# Shaping a nanobody against a bacterial DUF6922 protein

The target is a bacterial DUF6922 domain-containing protein, and the sequence here may represent one domain of it. The binding site is a mostly helical surface that extends to the end of this chain. The binder is a 125-residue nanobody.

Target sequence: MKKMNTSNQTTKLPNNLKKYFWDCDFESLNIKEYPVFIIERILNFGNLDSVRWLSFNTDETTIIRIINKSRNLTKKTKNYWETMLG

Starting nanobody: QVQLQESGGGLVQPGGSLRLSCAASGLTFRDTATGWFRQAPGKEREFVAMIRRRSGSTDYADSVKGRFTISRDNGKNTVYLQMDSLKPEDTAVYYCAASTTRRLFYTAPEDYISWGQGTQVTVSS

Computed backbone of the complex, before any changes:
Amino acid sequence: MKKMNTSNQTTKLPNNLKKYFWDCDFESLNIKEYPVFIIERILNFGNLDSVRWLSFNTDETTIIRIINKSRNLTKKTKNYWETMLG
Amino acid sequence: QVQLQESGGGLVQPGGSLRLSCAASGLTFRDTATGWFRQAPGKEREFVAMIRRRSGSTDYADSVKGRFTISRDNGKNTVYLQMDSLKPEDTAVYYCAASTTRRLFYTAPEDYISWGQGTQVTVSS
């Protein structure tokens, strides 16, 4: 996973996102260290509230680029966001 | 330069209807997400409805679902807000807004770049 170099900001994931990260140590995740992994997981499995959290906690341009370019998004996820991005 | 102009506001009795129009110059609504917002005195500007570019898919605030309908006429380069079953709490200045930039969400004022000057809607007996 790609680690972002930021000041030691506490951008831990809120507990309501834990259900989307069943296969890793949720408590060690933060958006600054694992942005691509977290974004892809939330885009594939999250709800709209979780994506709204992403938009407040990471760069929107990065999220849109991942929607368009990632090989780790399901076809359902790509189709949904292509429609909703407008 | 982009300009948006709202029209169609006025005074109407509860239960009545109005249709607002938003005409644009400097952009094409087919290629532009468009939203309606409203602001009552002493309150913050709040989301009412939006229509996405191209696909034309729409979203509404819960308070107006089933009563208001947003639509677009690409031939006239105009977006409409049909407001039915109007209530006193719908009284506000209504603003048309447009975004040429693709966004994850279109329900906050910060999601829009261009704004009209607003049209007053007053629902009163």

All structures and binding effects described here are computed, not measured. Residues are numbered sequentially along each chain, without an antibody numbering scheme, and belong to the nanobody unless marked as the target's. Each mutant is compared with the parent sequence, the best design up to that point.

## CDR2 and CDR3 contacts

Problem: S57 in CDR2 makes no steady contact with the target. What does S57->I do?

Solution: The substitution is predicted to stabilize the complex and is carried forward. I57 packs against target M84, a nonpolar partner that probably suits isoleucine better than small, polar serine. Elsewhere, F105 reaches target W81, and R102 replaces Y106 in hydrogen bonding to the backbone of target L85.

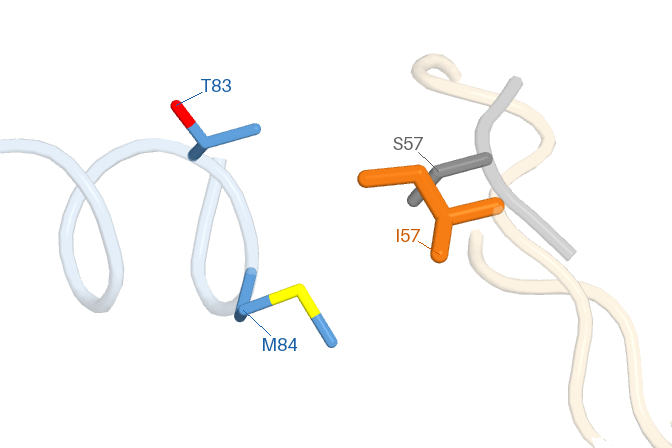
S57->I beside target T83 and M84, with the old side chain gray, the new one orange and target residues blue. Here and below, any dashes link polar atoms that lie close in one sampled model; the description keeps to bonds found in a majority of the models.

Problem: In CDR3, R103 packs against target E60 and forms a salt bridge with it, while T107 grazes target R52. How does the pair R103->H and T107->D fare?

Solution: Predicted binding is stronger, and both join the parent sequence. H103 still lies against target E60 and hydrogen bonds to it and to target K2. D107 forms a salt bridge with target R52, while F105 loses touch with target W81. The new charge pair is a plausible benefit, though this mutant cannot separate the substitutions.

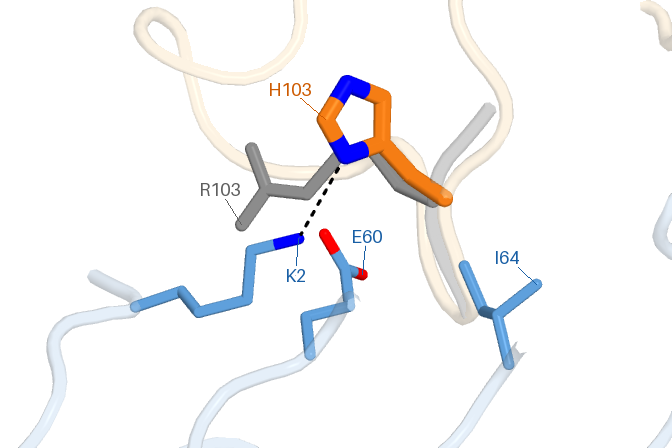
R103->H with target K2, E60 and I64.

Problem: H103 hydrogen bonds to target K2 and E60, and F105 rests on target V51 and R52. What follows from H103->R with F105->Q?

Solution: The mutant ranks far lower, with no reliable binding orientation, and is dropped. Arginine at 103 is compatible with the earlier designs, so suspicion falls on exchanging a nonpolar ring for a polar amide at 105. That substitution is not tested alone, however.

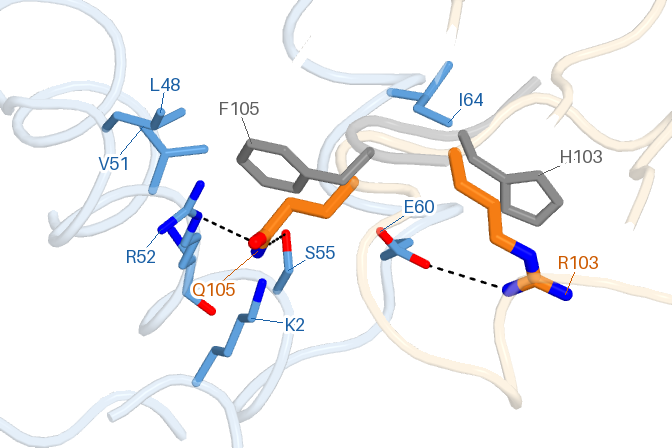
F105->Q and H103->R with target K2, L48, V51, R52, S55, E60 and I64.

Problem: The nanobody's R52, in CDR2, lies against target M84 and hydrogen bonds to its backbone. What is the effect of R52->A?

Solution: This single substitution is predicted to destabilize the complex greatly, leaving its arrangement uncertain, so R52 stays. Alanine has neither the reach nor the side-chain hydrogen bond donors of arginine, and probably gives up both interactions.

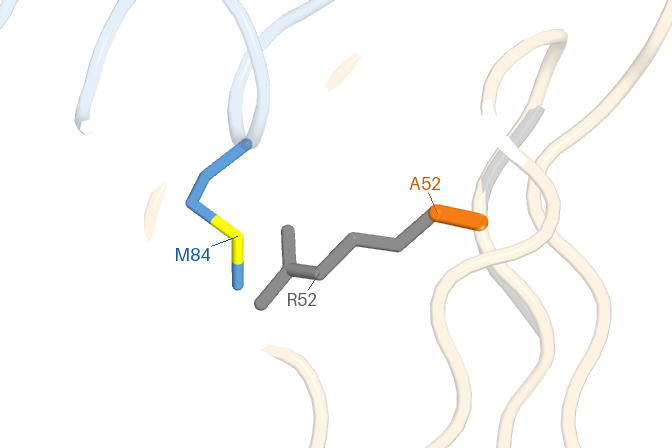
R52->A near target M84, with the mutant overlaid on the parent's pose.

## Around the binding loops

Problem: D31 in CDR1 has no steady target contact, S55 in CDR2 brushes target T83, and D111 in CDR3 forms a salt bridge with target K2. What happens with D31->R, S55->R and D111->R together?

Solution: The mutant ranks higher and becomes the parent sequence. R111 forms a salt bridge with target E60, packs against target F56 and hydrogen bonds to the backbone of target S55. R55 settles on target T83, while R31 makes no steady contact. Packing also appears between F105 and target W81, D107 and target R52, and A108 and target F56. Arginine's length and charge seem well suited to position 111, but the credit belongs to the set.

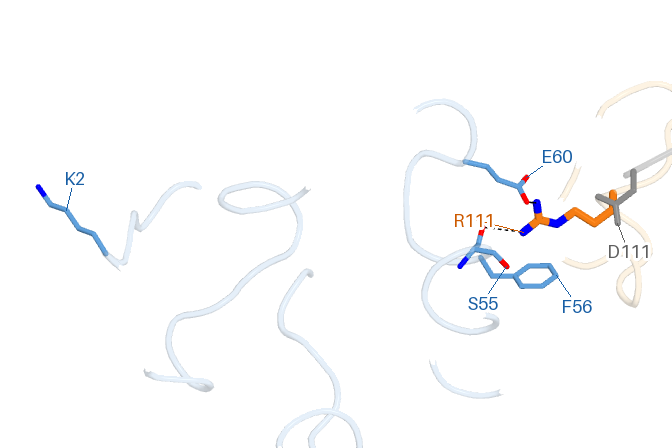
D111->R with target K2, S55, F56 and E60.

Problem: R53 in CDR2 hydrogen bonds to the backbone of target G86. In CDR3, R102 touches target L85, and F105 sits against target V51, R52, S55 and W81. How do R53->W, R102->N and F105->L affect the complex?

Solution: Predicted binding is much weaker, with no dependable placement, and none is kept. Tryptophan may not reproduce the hydrogen bond, asparagine has less reach, and leucine offers less surface than phenylalanine. Any of these could be responsible.

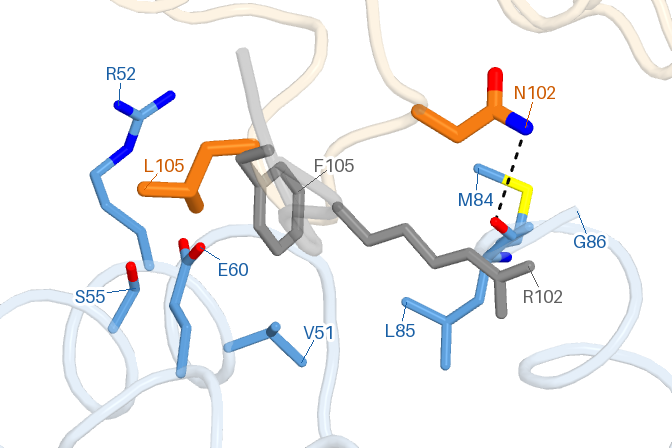
F105->L and R102->N with target V51, R52, S55, E60, M84, L85 and G86.

Problem: R55 packs against target T83, and E110 in CDR3 just brushes target F56. What comes of R55->Y with E110->Q?

Solution: The ranking is essentially unchanged, and the parent sequence stays. Y55 also lies on target T83, suggesting that this contact needs reach more than charge. Q110 has no steady partner. R54 gains packing against target G86, while D107 loses its packing against target R52.

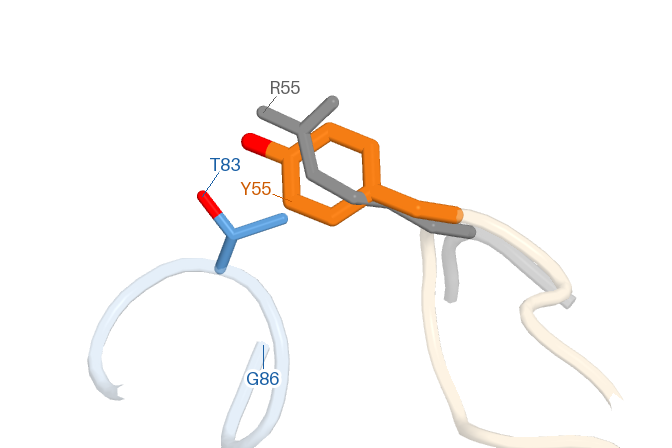
R55->Y with target T83 and G86.

## CDR3 and its CDR2 neighbors

Problem: D107 both packs against target R52 and forms a salt bridge with it. What does D107->S do?

Solution: It is predicted to destabilize the complex substantially and is set aside. S107 has no steady target contact, and new packing by R53 and R54 against target G86 does not compensate. The preceding mutant loses packing at 107 without penalty, so the missing negative charge is the likelier cause.

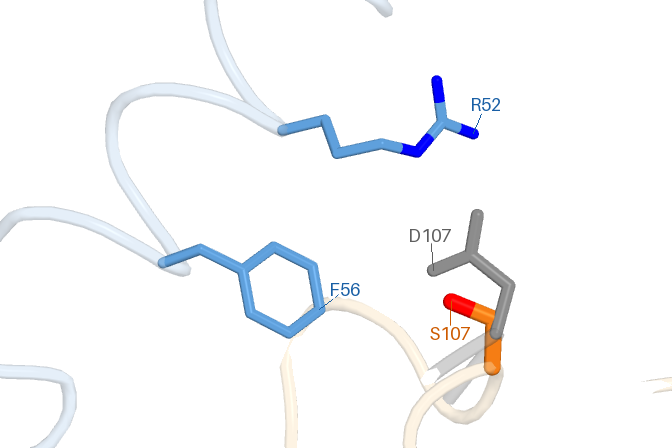
D107->S with target R52 and F56.

Problem: R53 hydrogen bonds to target G86, F105 covers the patch around target V51 and W81, and E110 grazes target F56. How does the combination of R53->I, F105->L and E110->K compare?

Solution: It ranks far lower, lacks a well-defined bound position and is discarded. Isoleucine cannot make a side-chain hydrogen bond, leucine may underfill the patch, and lysine reverses a charge. Both mutants containing L105 also replace R53, so their effects remain entangled.

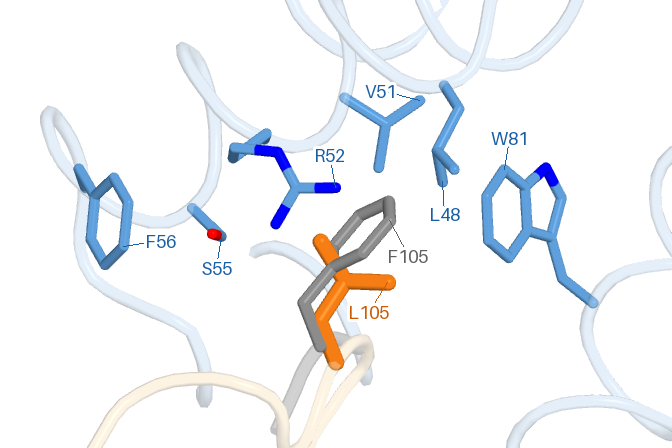
F105->L with target L48, V51, R52, S55, F56 and W81.

Problem: H103 touches and hydrogen bonds to target E60. L104 packs against target E60, I63, I64 and W81, and its backbone hydrogen bonds to that same glutamate. What results from H103->Y with L104->Y?

Solution: Predicted binding is far weaker, the orientation is unresolved, and the parent sequence is retained. Tyrosine may be too bulky or polar for the largely hydrophobic space around 104, though the larger ring at 103 could also interfere.

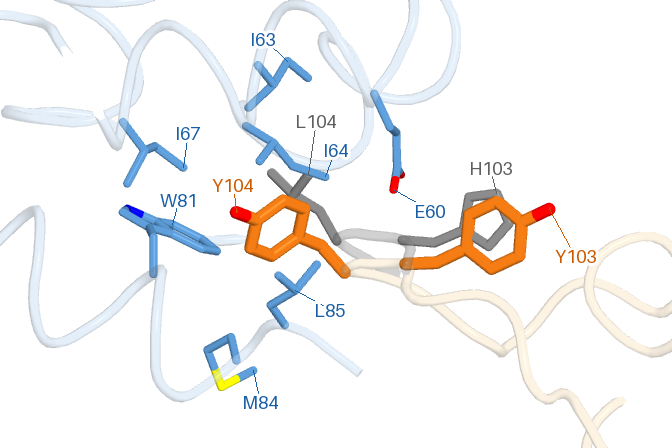
L104->Y and H103->Y with target E60, I63, I64, I67, W81, M84 and L85.

Problem: L104 nestles among target I63, I64 and W81. What does L104->Q do by itself?

Solution: The mutant ranks much lower, with no convincing placement, so leucine remains. Glutamine is similar in size and has the same backbone, which points to polarity: its amide would probably shed water without finding enough hydrogen bond partners.

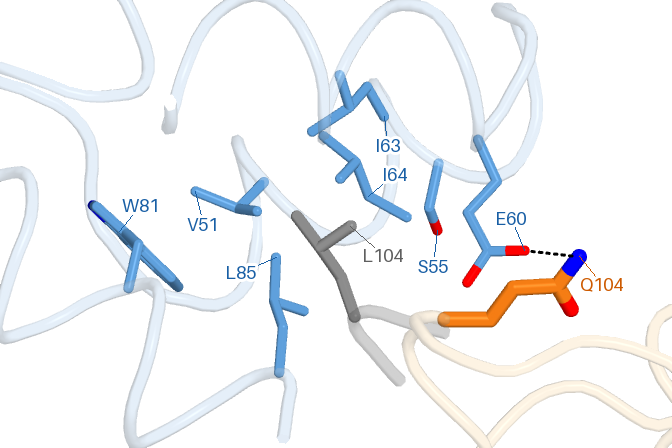
L104->Q with target V51, S55, E60, I63, I64, W81 and L85.

Problem: R53 hydrogen bonds to target G86, its neighbor R54 only skims that residue, and L104 sits by target I63, I64 and W81. What do R53->G, R54->F and L104->S do together?

Solution: They are predicted to destabilize the complex severely, leaving no trustworthy arrangement, and are not adopted. Small, polar serine at 104 could be enough to explain this, given the glutamine result, but the CDR2 substitutions may contribute.

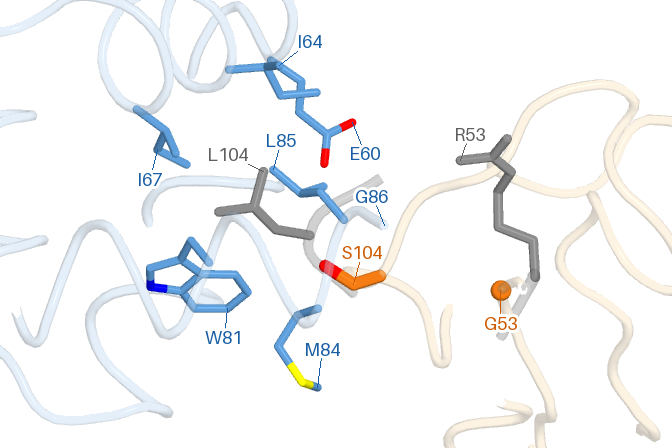
L104->S and R53->G with target E60, I64, I67, W81, M84, L85 and G86, overlaid on the parent's pose.

## Arginines and nearby contacts

Problem: R54 makes only glancing contact with target G86. What is the effect of R54->K?

Solution: Predicted binding is about the same, so the parent sequence stands. K54 keeps the charge and the glancing contact, as might be expected for a conservative swap at the rim. D107 again loses packing against target R52 at no evident cost.

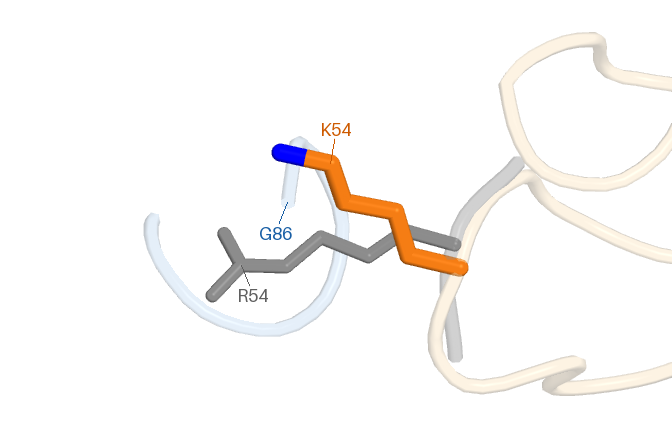
R54->K beside target G86.

Problem: R102 lies against target L85. How does R102->K fare?

Solution: The mutant ranks level with the parent sequence and does not replace it. K102 packs against the same leucine, probably because both side chains offer a long hydrocarbon stem.

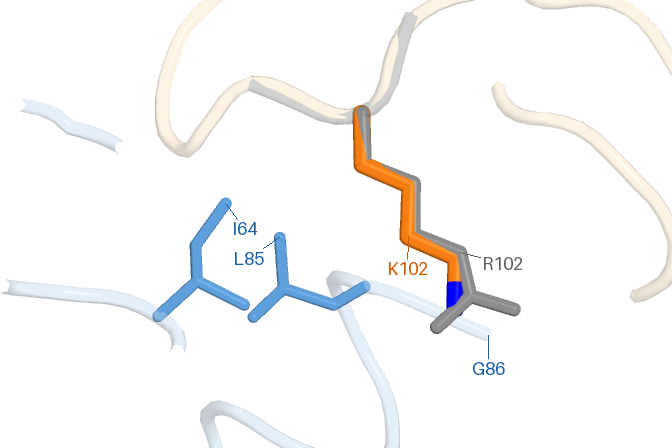
R102->K with target I64, L85 and G86.

Problem: R54 skims target G86, F105 contacts target V51, R52, S55 and W81, and R111 engages target S55, F56 and E60. What follows from R54->K, F105->N and R111->K?

Solution: Predicted binding is much weaker, no bound position is clear, and the mutant is dropped. K54 is neutral alone, which implicates the other substitutions. Asparagine removes the aromatic surface at 105, while lysine at 111 keeps the charge but may not reproduce arginine's hydrogen bonding.

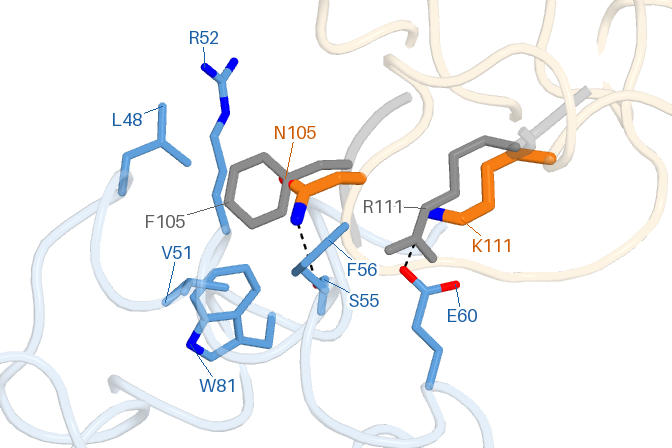
F105->N and R111->K with target L48, V51, R52, S55, F56, E60 and W81.

Problem: R54 sits lightly against target G86. What happens with R54->M?

Solution: The ranking hardly moves, and the parent sequence is kept. M54 has no steady target contact, while R102 gains a hydrogen bond to the backbone of target L85. Positive charge at 54 appears dispensable.

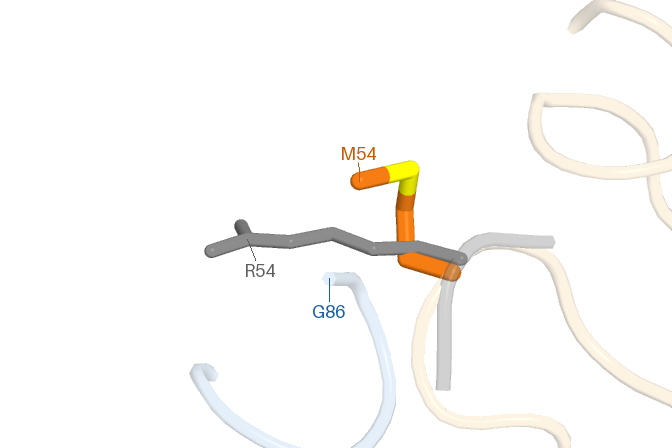
R54->M beside target G86.

## The complex as a whole

The best design carries D31->R, S55->R, S57->I, R103->H, T107->D and D111->R. It ranks far higher than the starting nanobody, and its interface is predicted with confidence.

Final nanobody: QVQLQESGGGLVQPGGSLRLSCAASGLTFRRTATGWFRQAPGKEREFVAMIRRRRGITDYADSVKGRFTISRDNGKNTVYLQMDSLKPEDTAVYYCAASTTRHLFYDAPERYISWGQGTQVTVSS

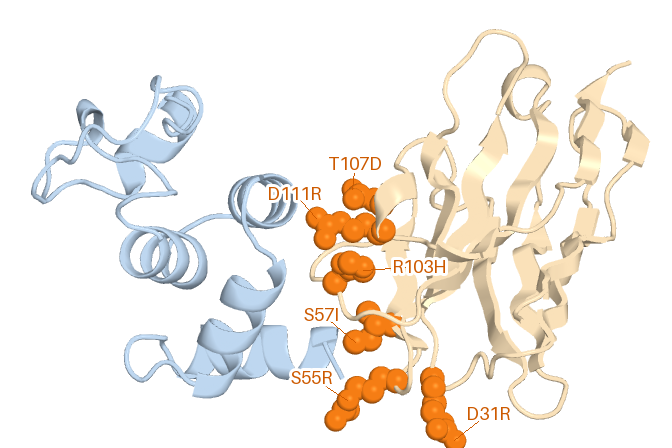
The final complex, with the target pale blue, the nanobody pale orange and side chains that differ from the start as orange spheres.

The predictions favor a hydrophobic center in CDR3: leucine at 104 against target I63, I64 and W81, and phenylalanine at 105 beside target V51 and W81. Around it, they favor an acid at 107 for target R52, with H103 and R111 engaging target E60. In CDR2, they favor arginine at 52 and a nonpolar side chain at 57, both against target M84.

Single substitutions give the firmest support to R52, I57, L104 and D107. The case for H103, F105, R111 and R53, which hydrogen bonds to target G86, rests on contacts and combined substitutions. There is more freedom at 54 (arginine, lysine or methionine), 102 (arginine or lysine) and apparently 55 (arginine or tyrosine). The predictions argue against making 104 polar, trimming the nanobody's R52 or neutralizing 107, and, less conclusively, against replacing R53 or removing the ring at 105.